Target, a DUF6998 domain-containing protein: MSAREAYRQYREAVTACKGIFARGGNVTGDYGEHLVKQLYGGELLPNSHKSADVRLGDGTLLQVKTRVNKTQLGGIRSWDFDYLIGIQLNDDAEVMLAVRVPGDDANLLI

Starting minibinder, 63 residues: SEEQVDIIQLPKELTANKKNVKKLYKFLRKIAKKYRKLFPKEYIPVFVIRGGYIYVLKWKLKN

In silico complex, binder last:
Amino acid sequence: MSAREAYRQYREAVTACKGIFARGGNVTGDYGEHLVKQLYGGELLPNSHKSADVRLGDGTLLQVKTRVNKTQLGGIRSWDFDYLIGIQLNDDAEVMLAVRVPGDDANLLI
Amino acid sequence: SEEQVDIIQLPKELTANKKNVKKLYKFLRKIAKKYRKLFPKEYIPVFVIRGGYIYVLKWKLKN
Repeated sequence: MSAREAYRQYREAVTACKGIFARGGNVTGDYGEHLVKQLYGGELLPNSHKSADVRLGDGTLLQVKTRVNKTQLGGIRSWDFDYLIGIQLNDDAEVMLAVRVPGDDANLLI
Repeated sequence: SEEQVDIIQLPKELTANKKNVKKLYKFLRKIAKKYRKLFPKEYIPVFVIRGGYIYVLKWKLKN
């Protein structure tokens, strides 16, 4: 398979995800946010929102960090959220574990 | 929804230390394998880290 053909197939998959859960951002991140909303409810915040990804019905703000086969969560630029949710996926898109910490304690995971 | 099933004391060398983030995740992955074997397939372990303890919750996800 050529590099062009492989890239075309990737683009088709991204488009399919946009019809289901993806919102134009990082597909892995959008999937993690979808899972968190499915589990906790609430509303997804716009991708332009700097500090949080999900707002619950009581106003609680969640920052969601999702990785595939990796232990690190990456950096956090804004701490204006109540909880950090870290989700670790495998290559089959199964959730291997999740971590939930108050925003004040999120430094333990970044 | 979420059900707390266990409480584990964090190893002292893993508490509140930015240098230990990789070690903390390795530890969590190790005990997650244990709980994944104990839980029904539709549940996953969620680790709430607070005050030197790990609270283990059972989280039901629609597969």

The site centres on the target strand from M96 to P102. Around it lie a target helix bearing L35, Q38, L39 and Y40, a loop including K70 to L73, and the end of the chain, N107 to I110. Every structure and binding outcome here is computed rather than measured. Each round changes the binder and compares it with the parent, the best design so far.

Suppose I to M at position 49 and L to F at position 61 are both present. Is the result a poorer binder? No, it is predicted to be about as good as before. M49 keeps the contacts with target V99 and V101 and adds a backbone hydrogen bond to R100. F61 rests against target L35 and V95, which leucine only grazes. Lost contacts with target L73 and Q88 may offset these gains. The parent stays.

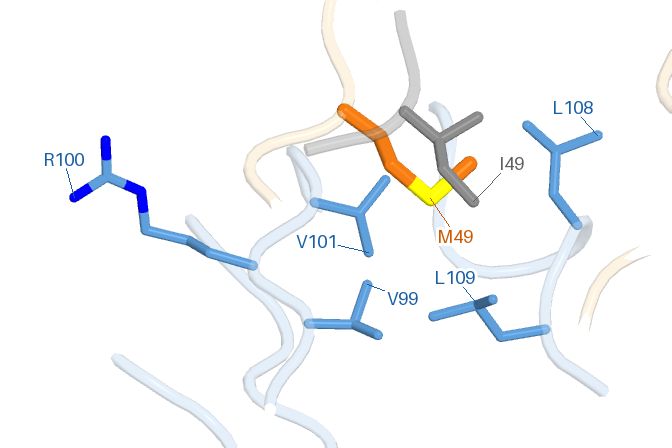
I to M at position 49, with the old side chain gray, the new one orange, and target residues, including V99, R100 and V101, blue. These views use one predicted model apiece and draw its polar contacts as dashes; the text follows the consensus of the predictions, so the two can differ.

Does V to D at position 48 rate as positive, negative or null for affinity? Positive, according to the prediction. Valine on this binder strand merely lies against target R100, whereas aspartate forms a salt bridge with it. Pairing opposite charges probably explains the gain, and D48 is carried forward.

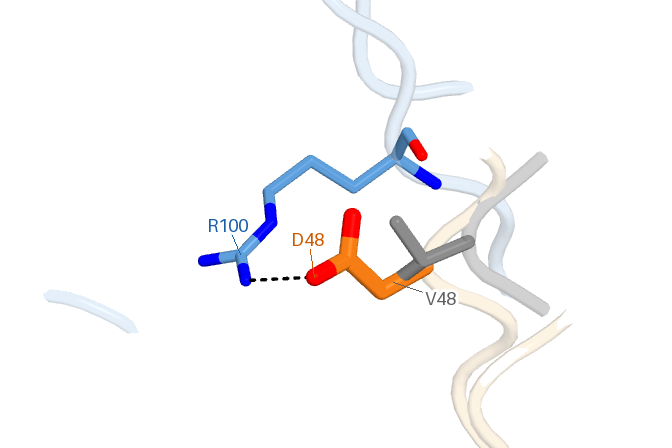
V to D at position 48, beside target R100.

Does K to N at position 62 reduce binding? No, predicted binding holds. This loop residue hydrogen-bonds to target Q38 through its backbone, which asparagine does just as lysine does. The parent keeps K62.

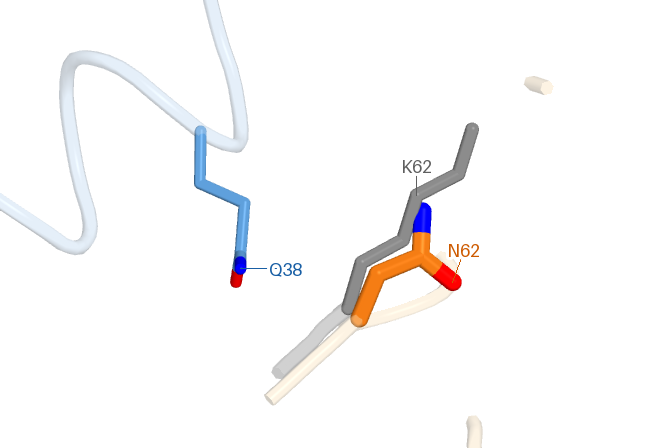
K to N at position 62, beside target Q38.

Is R to K at position 36 neutral for binding? Yes, it is modelled as neutral. From the binder's second helix, arginine touches target M96 and hydrogen-bonds to its backbone. Lysine bonds to the backbone of target V95 instead, apparently a fair exchange. R36 stays.

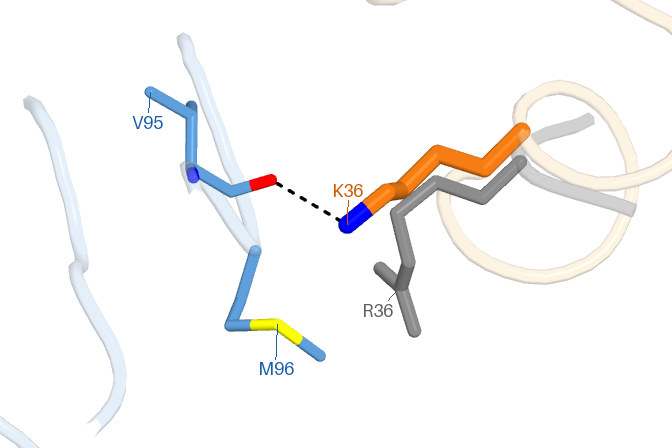
R to K at position 36, with target V95 and M96.

In short, what is the expected effect of V to R at position 21? It is expected to enhance binding. Valine, on the second helix, contacts target Q72 and L109. Arginine lies against target L109 and I110 and hydrogen-bonds to the backbone of N107, L108 and I110. Its long, polar side chain seems suited to the carbonyl oxygens available where a helix ends. R21 joins the parent.

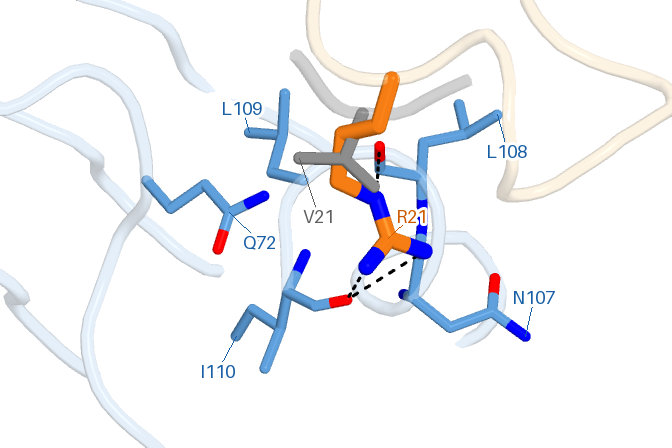
V to R at position 21, with target Q72 and N107 to I110.

Suppose R to I at position 21 is present. Does the binder become poorer? Yes, far poorer in the prediction. Isoleucine touches target L73 and L109, but its side chain cannot hydrogen-bond to the target's last residues, the likely cause of the drop. Binder Y25 also loses its bond to the backbone of target L109. R21 stays.

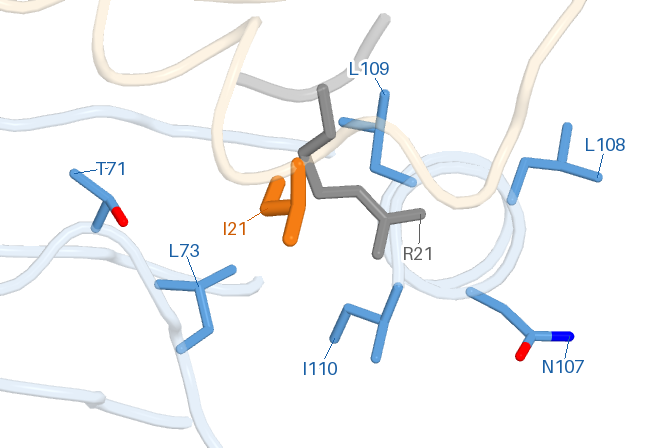
R to I at position 21, with target L73 and N107 to I110.

Is Y to N at position 25 positive, negative or null for affinity? Negative, as computed. Tyrosine spreads across target T71, Q72, L97 and L109 and hydrogen-bonds to the L109 backbone. Asparagine only brushes target R67 and L109, and is probably too small to span this surface. The parent keeps Y25.

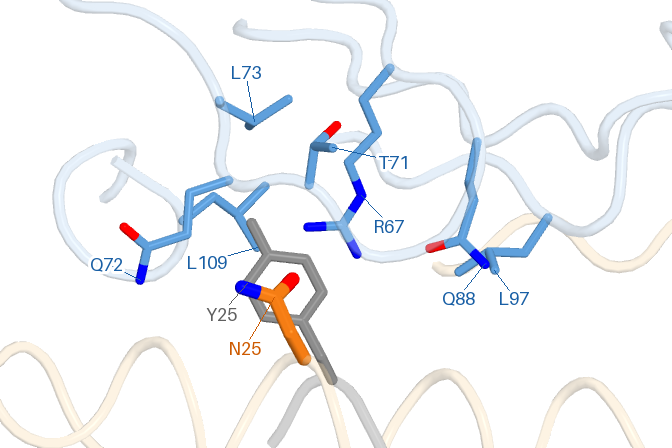
Y to N at position 25, with target R67, T71, Q72, L97 and L109.

Does I to K at position 44 reduce binding? Yes, it is predicted to. Isoleucine on the binder strand sits against target V95, which lysine hardly contacts. A charged side chain is presumably a poor partner for this nonpolar spot. I44 stays.

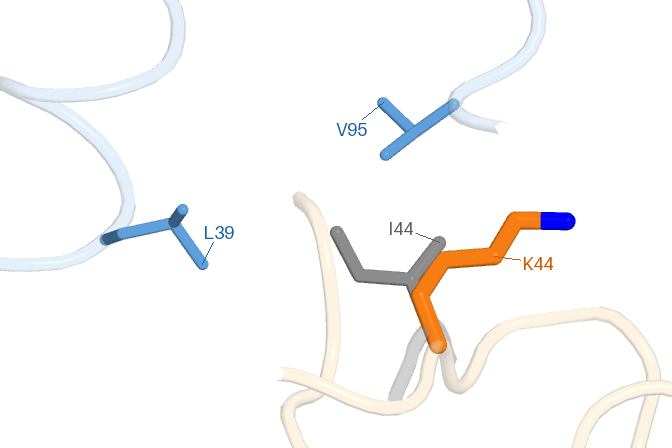
I to K at position 44, with target L39 and V95.

Is R to M at position 21 a neutral change? No, it is modelled as highly detrimental. Methionine contacts target L73 and I110, but arginine's hydrogen bonds to the target backbone vanish, as does the one from binder Y25. Length and flexibility apparently cannot replace a polar tip. R21 stays.

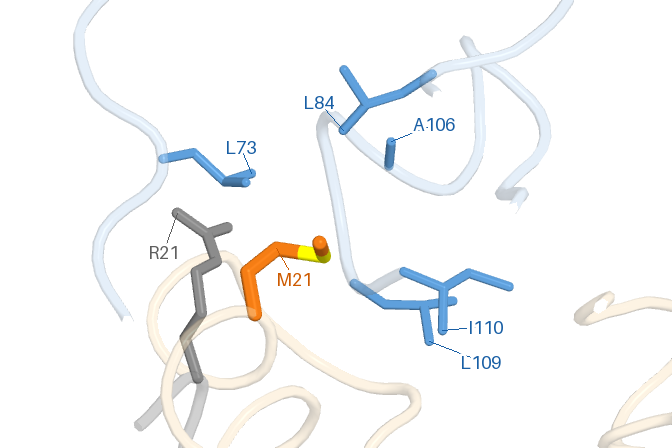
R to M at position 21, the old binder laid onto the new pose, with target L73, L109 and I110.

Briefly, what is the expected effect of F to L at position 47 together with K to R at position 60? They are expected to enhance binding. L47 keeps phenylalanine's contact with target L97 and its backbone bonds to A98 and R100, but leaves V99. R60 grazes target L39, where lysine has no steady contact. Elsewhere, binder E2 gains a salt bridge with target R100, and binder A32 and L61 meet target L97 and L35, respectively. Neither change can be credited alone, and both are carried forward.

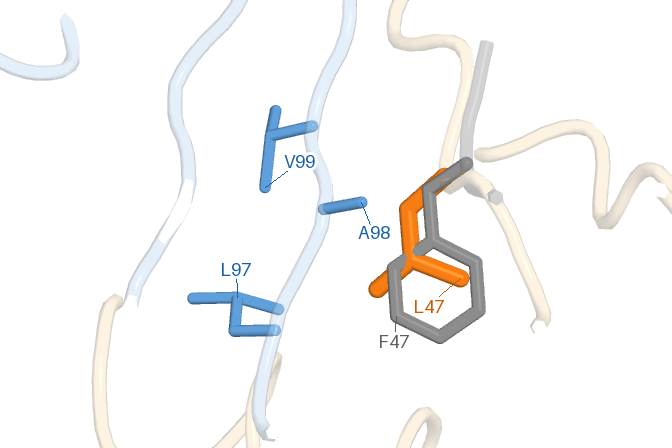
F to L at position 47, with target L97, A98 and V99.

Suppose this new parent carries K to N at position 62. Is it a poorer binder? No, its predicted binding is about the same. The backbone hydrogen bond to target Q38 again survives the swap, and the parent is unchanged.

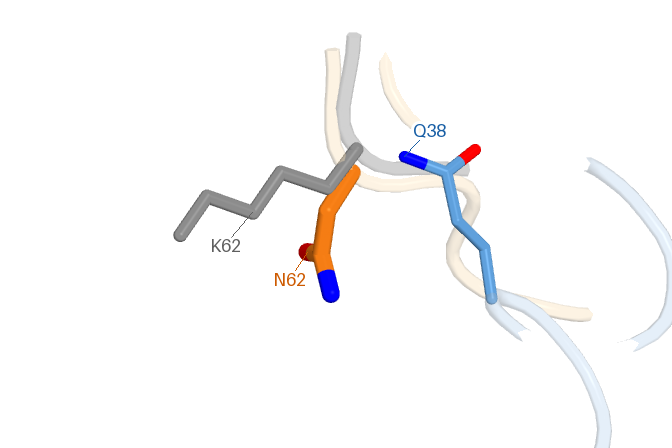
K to N at position 62, next to target Q38.

How does L to I at position 24 rate for affinity: positive, negative or null? Null, by prediction. Both side chains only skim target L108 and L109, and their similar size and nonpolar character probably make them interchangeable on this helix. L24 stays.

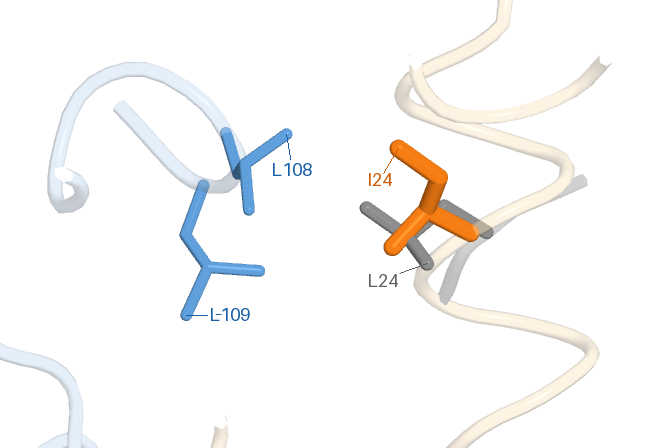
L to I at position 24, with target L108 and L109.

Does K to R at position 62 weaken binding? No, computed binding holds. The backbone bond to target Q38 persists, though neighbouring binder L61 loses touch with that residue. The side chain at 62 seems to matter little, and K62 remains.

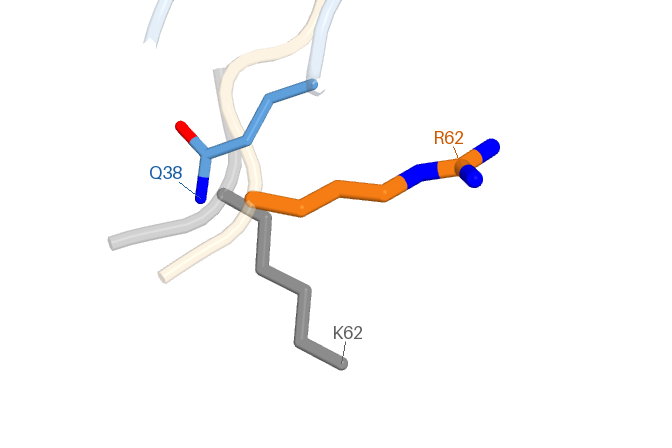
K to R at position 62, beside target Q38.

Is W to S at position 59 neutral as far as binding goes? No, it is predicted to be beneficial. Tryptophan, on the binder's third strand, presses against target L39 and Y40, while serine scarcely reaches L39. However, binder E2 now touches and hydrogen-bonds to target Y40, and binder R29 meets target K70. Removing the bulky ring may give E2 room to approach. S59 enters the parent.

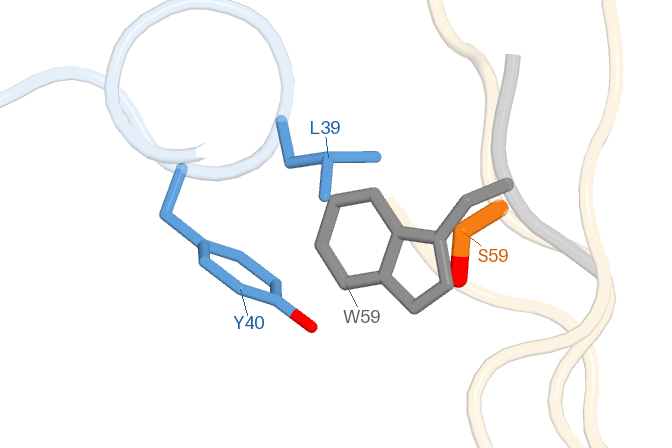
W to S at position 59, with target L39 and Y40.

What should L to Y at position 24 do to binding? It is expected to diminish it greatly. Leucine's light touch on target L108 and L109 disappears, and binder R21 loses its bonds to target N107 and L108 and its contact with L109. The larger ring may disturb how the helix sits. L24 stays.

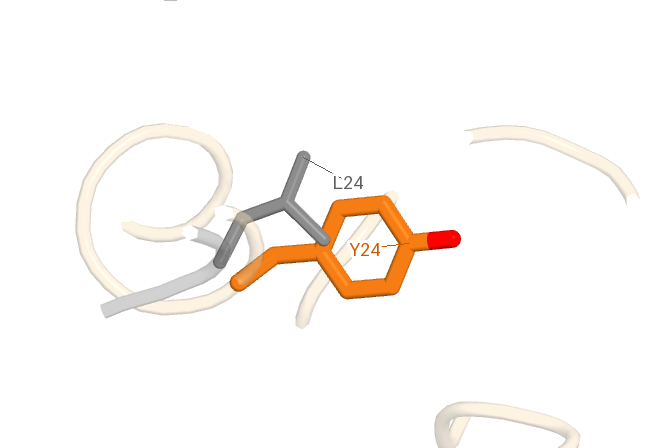
L to Y at position 24, the old binder laid onto the new pose, with no target residue near enough to draw.

Suppose L to R at position 24 and R to Y at position 50 are both present. Is the binder poorer? Yes, it is predicted to be much poorer. In the parent, L24 skims target L108 and L109, and R50 rests on target P102. The variant cannot be placed reliably on the target, so its contacts offer no explanation, and neither change can be blamed alone. Both are dropped.

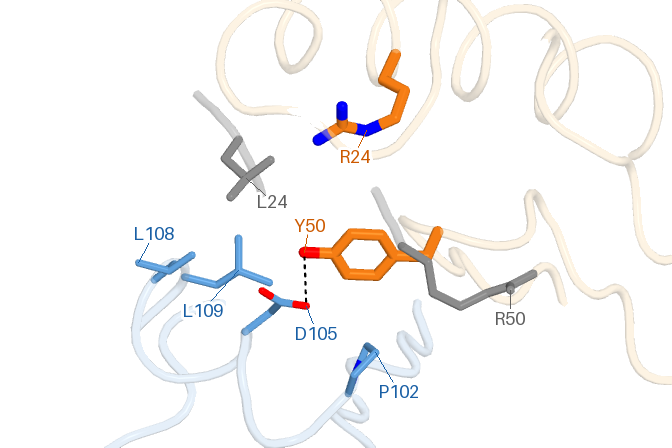
L to R at position 24 and R to Y at position 50, with target P102, D105, L108 and L109.

Is D to E at position 48 positive, negative or null for affinity? Null, as modelled. Glutamate keeps the salt bridge with target R100 and also lies against it, suggesting that charge matters more than length. The parent keeps D48.

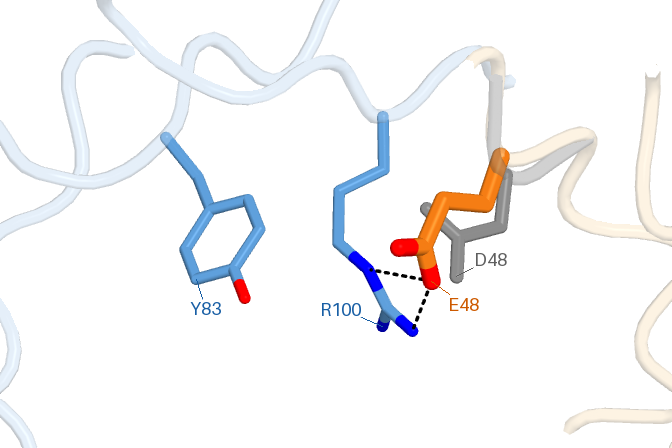
D to E at position 48, with target Y83 and R100.

Does L to S at position 24 reduce binding? Yes, predicted binding falls sharply. Leucine makes only glancing contact with target L108 and L109, yet with serine no dependable bound arrangement emerges. So slight a contact does not explain the loss; leucine may instead support the binder's own fold. L24 stays.

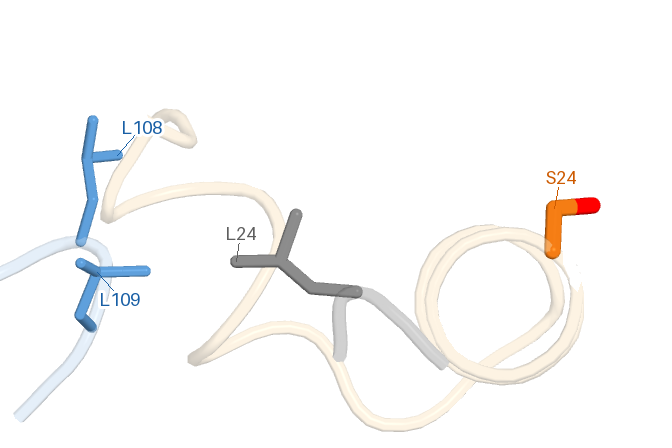
L to S at position 24, the variant laid onto the parent's pose, with target L108 and L109.

Is R to Q at position 21 a neutral change? Yes, it is predicted to be neutral. Glutamine keeps arginine's hydrogen bonds to the backbone of target L108 and I110 and adds one to Q72, while binder K18 picks up the backbone of target N107 and I110. Set beside valine, isoleucine and methionine, this suggests that position 21 needs hydrogen-bond donors more than a charge. The parent keeps R21.

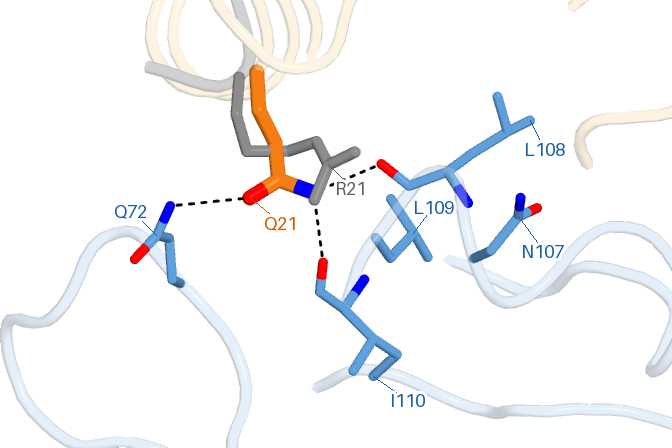
R to Q at position 21, with target Q72 and N107 to I110.

The best design overall is the parent formed by W to S at position 59. It differs from the start by R21, L47, D48, S59 and R60, and is predicted to bind far better.

Its sequence: SEEQVDIIQLPKELTANKKNRKKLYKFLRKIAKKYRKLFPKEYIPVLDIRGGYIYVLKSRLKN

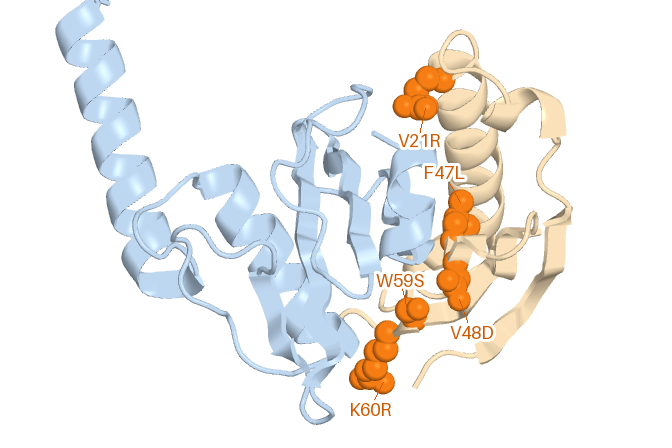
The whole final complex, with the target pale blue, the binder pale orange, and side chains that differ from the start as orange spheres.

For this target, the predictions favor a binder strand that pairs with the backbone of target A98 and R100 through positions 47 and 49. Along that strand, they prefer an acidic residue at 48, facing target R100, and nonpolar isoleucine over lysine at 44. On the binder helix, they favor a long hydrogen-bond donor at 21, arginine or glutamine, to engage the end of the target chain, and a broad tyrosine at 25 to cover target Q72, L97 and L109. Position 24 does best with a medium aliphatic side chain, leucine or isoleucine, despite hardly meeting the target.

At the edge of the interface, small serine is favored over tryptophan at binder position 59, while 36 accepts either arginine or lysine and 62 tolerates each side chain tried. The predictions argue against a nonpolar residue at 21, tyrosine or serine at 24, a short side chain at 25 and a positive charge at 44.